Student: What surface does this nanobody cover on its target, a DUF4288 domain-containing protein from Blastopirellula?

The target is: MSDPSTYFLMVELKPTADSAFNPEEVSGIFTHCFAPTGDFYEAVKMCEAAVAEQKLELVNIEWCILFDTFDWTPEDQAVHSKLRQKSIRTGEVCFGDMITWGDEDEEE

The starting binder is: EVQLVESGGGLVQPGRSLTLSCAASGFTVSDYYMGWYRQAPGKQRELVAAIFRRAKSYADSVKGRFTISRDNAKNSIYLQMNSLRPEDTALYYCAREGPGSGDELYVWGQGTQVTVSS

Structure prediction before any mutation:
Amino acid sequence: MSDPSTYFLMVELKPTADSAFNPEEVSGIFTHCFAPTGDFYEAVKMCEAAVAEQKLELVNIEWCILFDTFDWTPEDQAVHSKLRQKSIRTGEVCFGDMITWGDEDEEE
Amino acid sequence: EVQLVESGGGLVQPGRSLTLSCAASGFTVSDYYMGWYRQAPGKQRELVAAIFRRAKSYADSVKGRFTISRDNAKNSIYLQMNSLRPEDTALYYCAREGPGSGDELYVWGQGTQVTVSS
Repeated sequence: MSDPSTYFLMVELKPTADSAFNPEEVSGIFTHCFAPTGDFYEAVKMCEAAVAEQKLELVNIEWCILFDTFDWTPEDQAVHSKLRQKSIRTGEVCFGDMITWGDEDEEE
Repeated sequence: EVQLVESGGGLVQPGRSLTLSCAASGFTVSDYYMGWYRQAPGKQRELVAAIFRRAKSYADSVKGRFTISRDNAKNSIYLQMNSLRPEDTALYYCAREGPGSGDELYVWGQGTQVTVSS
């Protein structure tokens, strides 16, 4: 049996007052995540729930693609391998490093 | 015909600086997550720095020494590497991440070698 299907997402998030991020210092967040399902709508719902559990607001989904759709080289797969495998093992959405912008970055 | 071309690598002494450049063609760099990655012999390729929209991130090992930047007029990204150390020795790649018009999520350059040695 092949690896379980996963969706690979890039999302834009925004902190709320209850989150780990200070809204006065962090204006926005981009992050990767994997959702351990082969169903598009389930992946989106799982991501929304996981974001809400972190007390974050989902602003936009930049992409939501079935991981197996692309011709992955070993190098490409290695970039996110640990995150994807964690998501598969736990059955949960797993977020990558959260890339923030705010005081340190150029704002518009 | 999407392409990424790195330049600026070389042999330098510890403590010196280098600037890597990555010129993109066939797409607009500001539309994509762009990153610098490196791979030392016998190690996995690792993310060094990334830029997406207004957000930037850095590996802990380079934070404070390396700076990623983007010049939209030149359709290019850069990596300013200061206070170079022997452990920074690696083949450095520029990459685009994100769905495009083709099947590939990633587009890689050929890499530029950085060697830090006394």

Tutor: It covers strands rich in aromatic and aliphatic side chains, plus neighboring loops and helical residues. The structures are computed rather than measured, so every effect on binding is a prediction too. Numbering is sequential along each chain, not by an antibody scheme.

The binder's CDR1 and CDR2 loops lie over target M10, F30, I99 and W101, while CDR3 reaches target H32, W63, F70, W72 and H80. Each trial modifies the best design so far, the template.

Student: What does S101G do in CDR3?

Tutor: It is predicted to be neutral. Neither serine nor glycine makes a lasting target contact here, so the hydroxyl seems dispensable in this setting. The template keeps serine.

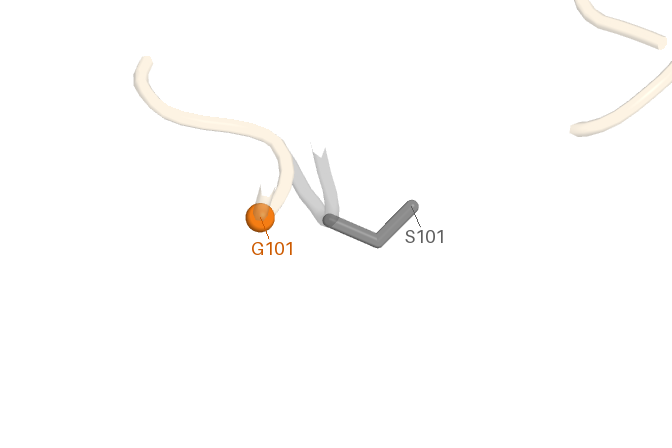
S101G is shown with no target residue close enough to draw; in close-ups, old side chains are gray, new ones orange and target residues blue. These views use one predicted model apiece and draw its polar contacts as dashes; the text follows the consensus of the predictions, so the two can differ.

Student: And A55V in CDR2?

Tutor: This substitution is predicted to destabilize the complex and is dropped. Alanine rests against target I99 and W101. Valine also reaches target F30, but its branched bulk may fit poorly so near the strands.

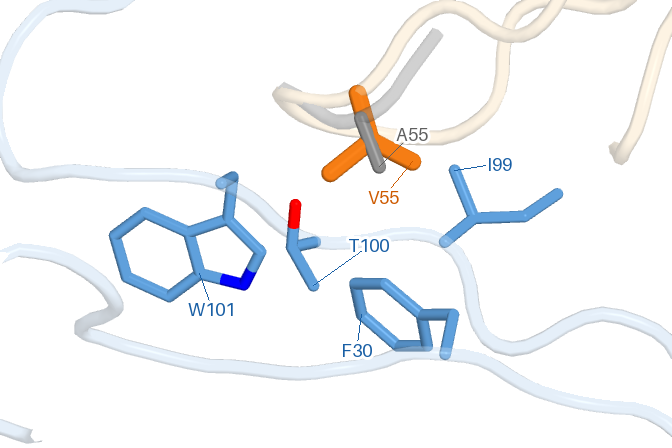
A55V is shown with target F30, I99, T100 and W101.

Student: What about F52I and K56T in CDR2, with E97M and G98Y in CDR3?

Tutor: The set is computed to be strongly unfavorable, and the template stays. Originally, binder F52 lies against target M10, F30 and E62, and binder E97 hydrogen-bonds to target H32 and H80; the other two positions only graze the surface. The variant cannot be placed reliably, and no single substitution can be blamed.

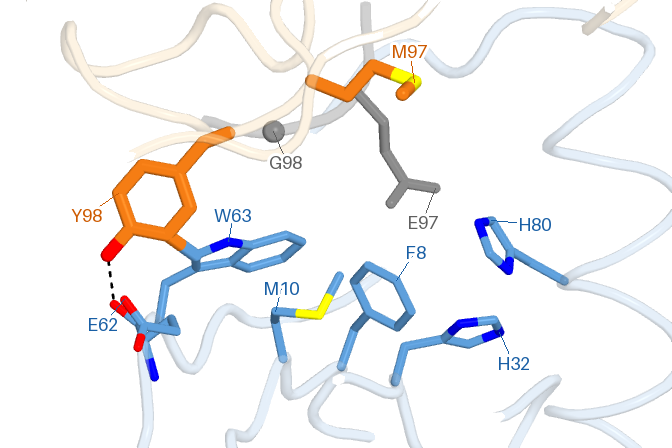
E97M and G98Y are shown with target F8, M10, H32, E62, W63 and H80.

Student: How do Y33I, R53Y, E97Q and L105T fare, across all three CDRs?

Tutor: They are predicted to be highly deleterious and are discarded. Binder Y33 and L105 cover hydrophobic patches, R53 forms a salt bridge with target E62, and E97 bonds to the target histidines. The variant's placement is uncertain, so its contacts are unknown. Both combinations alter binder E97, which suggests that it matters without isolating it.

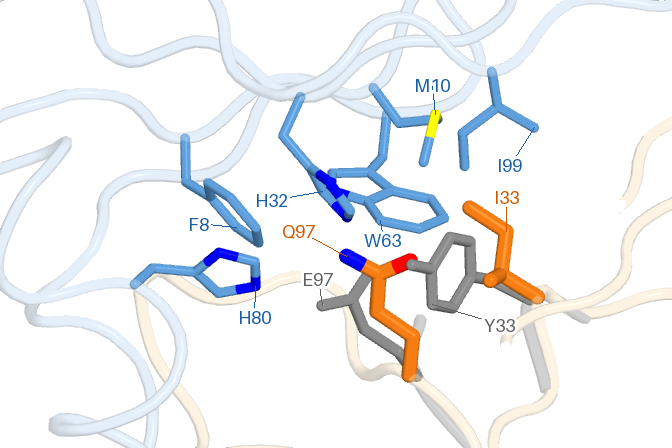
E97Q and Y33I, laid onto the earlier design's pose, appear with target F8, M10, H32, W63, H80 and I99.

Student: What happens with R54V in CDR2?

Tutor: It is computed to be unfavorable, so arginine stays. Both side chains touch target W101, and valine also meets target D105 and E106. A positive charge probably suits that acidic tail better than a nonpolar branch.

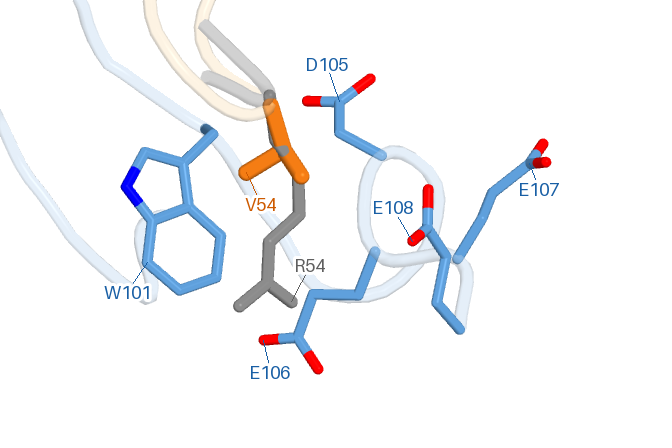
R54V is shown with target W101 and D105 through E108.

Student: And Y106M in CDR3?

Tutor: The predicted effect is neutral, leaving the template unchanged. Tyrosine contacts target W72, D76, V79 and H80, hydrogen-bonding to the histidine. Methionine retains only D76. The contacts don't explain why that loss is tolerated.

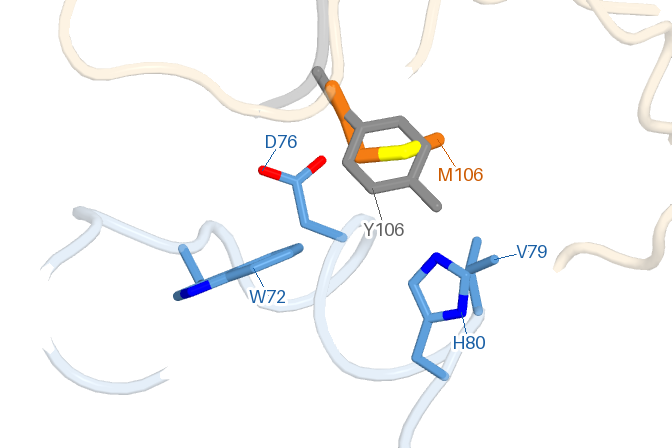
Y106M is shown with target W72, D76, V79 and H80.

Student: What does R54K do?

Tutor: Predicted stability is about the same, and arginine is retained. Lysine keeps the contact with target W101 and adds target E106. Set beside valine, this suggests a preference for a long, positive side chain.

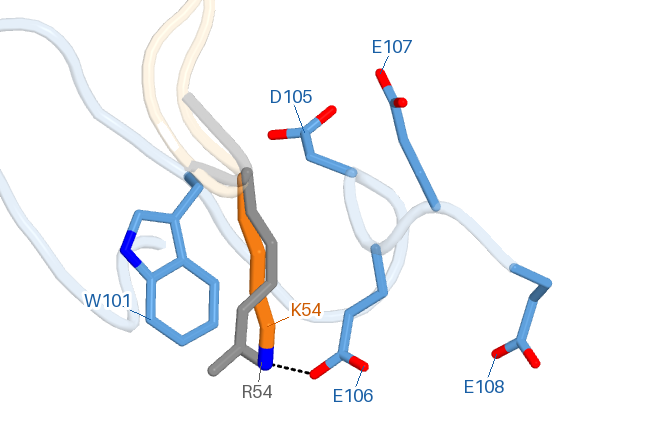
R54K is shown with target W101 and D105 through E108.

Student: How about D103S in CDR3?

Tutor: It is computed to be neutral and is not adopted. Aspartate only brushes target F70 and D71. Serine hydrogen-bonds to D71, including backbone to backbone, but such bonds may merely replace ones to water.

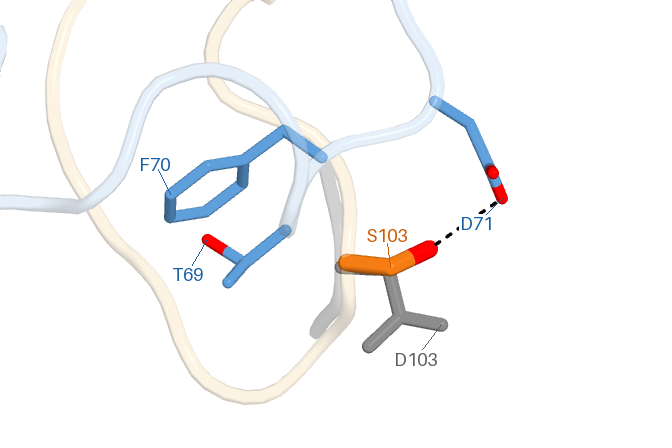
D103S is shown with target T69, F70 and D71.

Student: And L105F, in the same loop?

Tutor: This is predicted to stabilize the complex and becomes the template. Leucine sits among target F8, I65, F70 and W72. Phenylalanine keeps those neighbors and adds target W63, so the larger ring probably fills this aromatic pocket more fully.

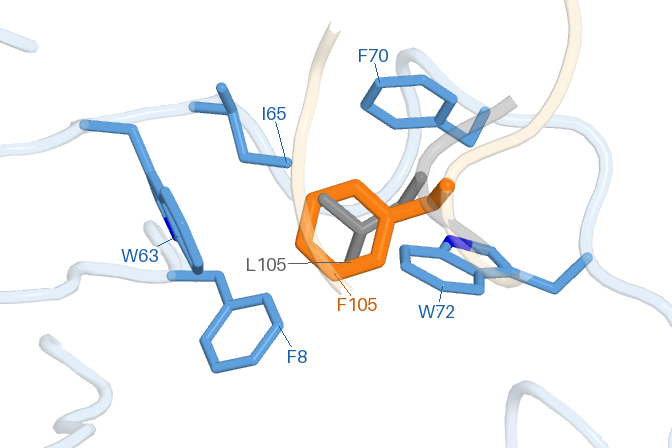
L105F is shown with target F8, W63, I65, F70 and W72.

Student: What about A55G in CDR2?

Tutor: Glycine is predicted to be beneficial and is carried forward. Alanine's packing against target I99, T100 and W101 fades, while binder K56 gains a backbone hydrogen bond with target T100. Removing the side chain may let the backbones approach, which also fits the valine result.

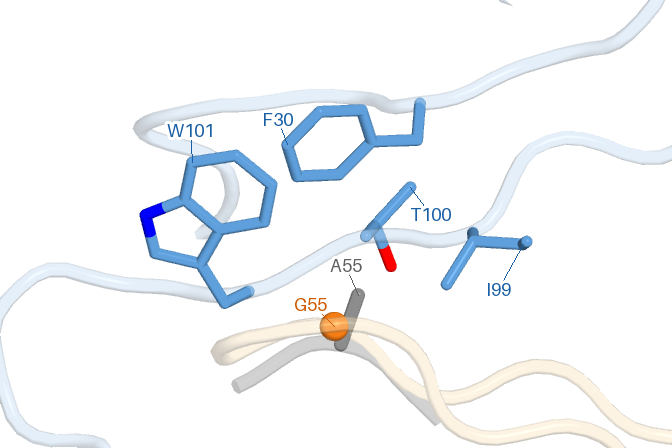
A55G is shown with target F30, I99, T100 and W101.

Student: What comes of combining Y33L, G55A, P99S and D103S?

Tutor: Together they are predicted to destabilize the complex, so the template stands. Binder L33 keeps target I99 but loses M10 and H32, S99 loosens contact with target W63, and S103 bonds to target D71. Binder A55 presses against the strands again. Reversing the glycine gain is a plausible cause, though this trial doesn't isolate it.

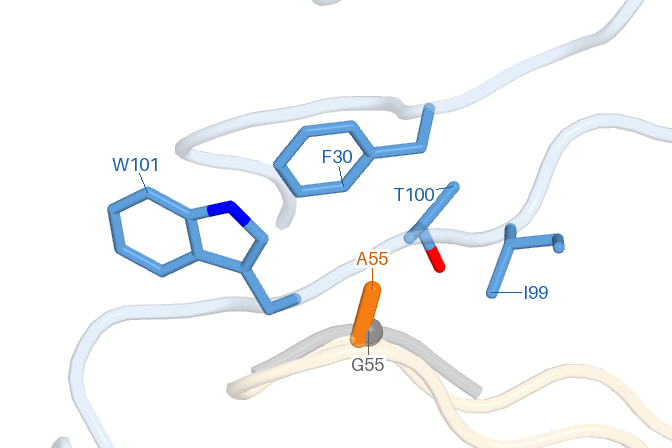
G55A is shown with target F30, I99, T100 and W101.

Student: And P99K alone, in CDR3?

Tutor: It is computed to make little difference, and proline stays. Proline rests on target W63, which lysine only skims. Binder F52 loses target M10 and E62, and binder E97 loses its bond to target H80. Renewed packing of binder Y106 against that histidine may compensate.

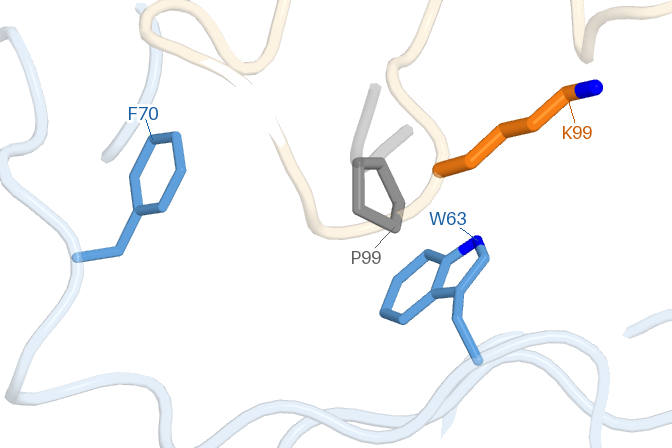
P99K is shown with target W63 and F70.

Student: What about Y33L in CDR1, S57V in CDR2, and P99K and G100R in CDR3?

Tutor: This combination is computed to be favorable, and all four enter the template. Binder L33 retains only target I99, while V57 adds target M98 to serine's contact with I99. Binder K99 and R100 touch the target lightly, but the stretch after them gains hydrogen bonds: S101 to target T69, and the G102 and D103 backbones to target T69 and D71, respectively. CDR3 may have settled differently, though no substitution earns individual credit.

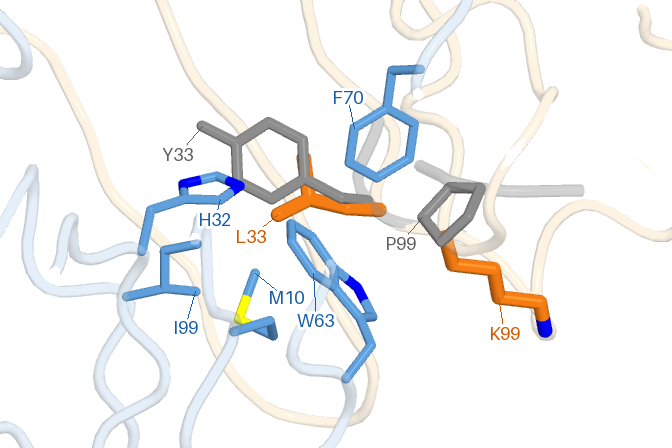
Y33L and P99K are shown with target M10, H32, W63, F70 and I99.

Student: What does S101G do on this template?

Tutor: Here it is predicted to be strongly deleterious, so serine stays. Binder S101 now hydrogen-bonds to target T69, and the glycine variant has no dependable placement. The same substitution is neutral when serine lacks a partner, so losing the bond, perhaps along with added flexibility, likely explains the difference.

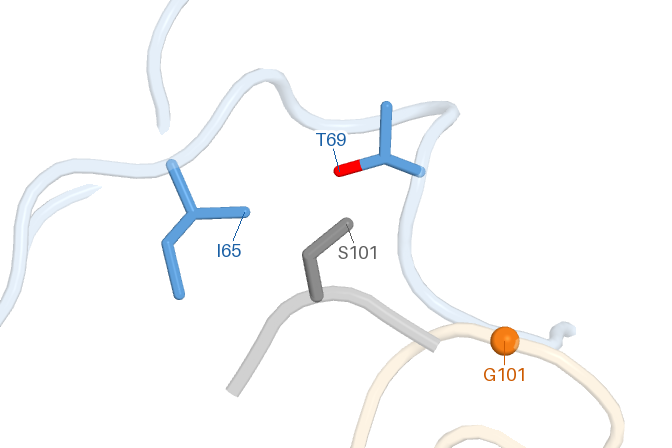
S101G, laid onto the earlier design's pose, appears with target I65 and T69.

Student: And G102Y next door?

Tutor: It is predicted to destabilize the complex greatly and is dropped. Glycine's backbone bonds to target T69, whereas tyrosine finds no stable contact. The bonds from binder S101 and D103 also vanish, and new contacts elsewhere don't compensate. The loop may need a backbone shape that glycine adopts easily.

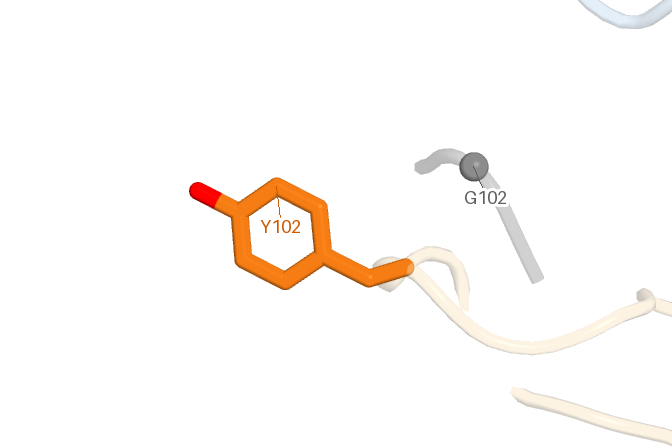
G102Y is shown with the old binder laid onto the new pose and no target residue close enough to draw.

Student: How does R53H fare in CDR2?

Tutor: The prediction is neutral, and the template keeps arginine. Histidine preserves packing against target F30 but loses the salt bridge to target E62. Binder F52 regains target M10, possibly offsetting that.

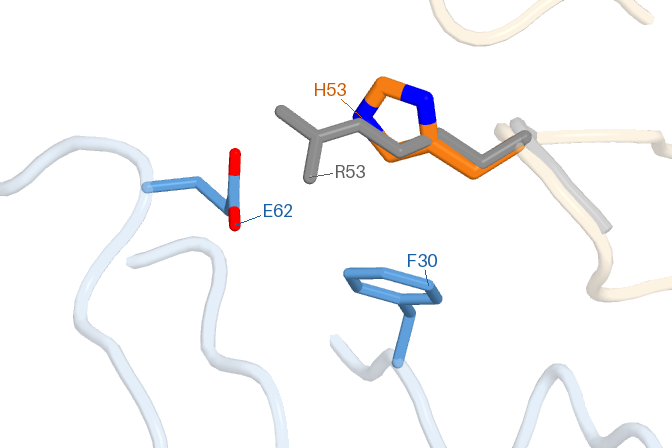
R53H is shown with target F30 and E62.

Student: Which design is best overall?

Tutor: The template carrying Y33L, A55G, S57V, P99K, G100R and L105F is computed to be far more favorable than the start, with a confidently modeled interface.

Its sequence is: EVQLVESGGGLVQPGRSLTLSCAASGFTVSDYLMGWYRQAPGKQRELVAAIFRRGKVYADSVKGRFTISRDNAKNSIYLQMNSLRPEDTALYYCAREGKRSGDEFYVWGQGTQVTVSS

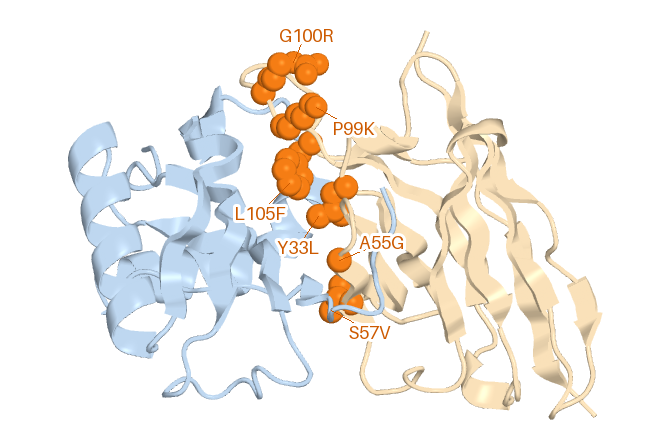
The whole final complex is shown with the target pale blue, the binder pale orange and side chains that differ from the start as orange spheres.

Student: What does this target want from a binder?

Tutor: The predictions favor an aromatic ring at binder 105, among target F8, W63, F70 and W72, and glycine at binder 55, allowing backbone pairing with target T100. They favor a long, positive side chain at binder 54 and, once CDR3 engages target T69, serine at binder 101 and glycine at 102.

Less directly supported are binder F52 on target F30, aliphatic binder residues 33 and 57 on target I99, and binder E97 bonded to target H32. Binder 53 tolerates histidine, and 106 tolerates methionine.

The predictions argue against bulk at binder 55 or 102, valine at 54, removing an engaged S101 hydroxyl, and replacing E97 along with several other contact residues.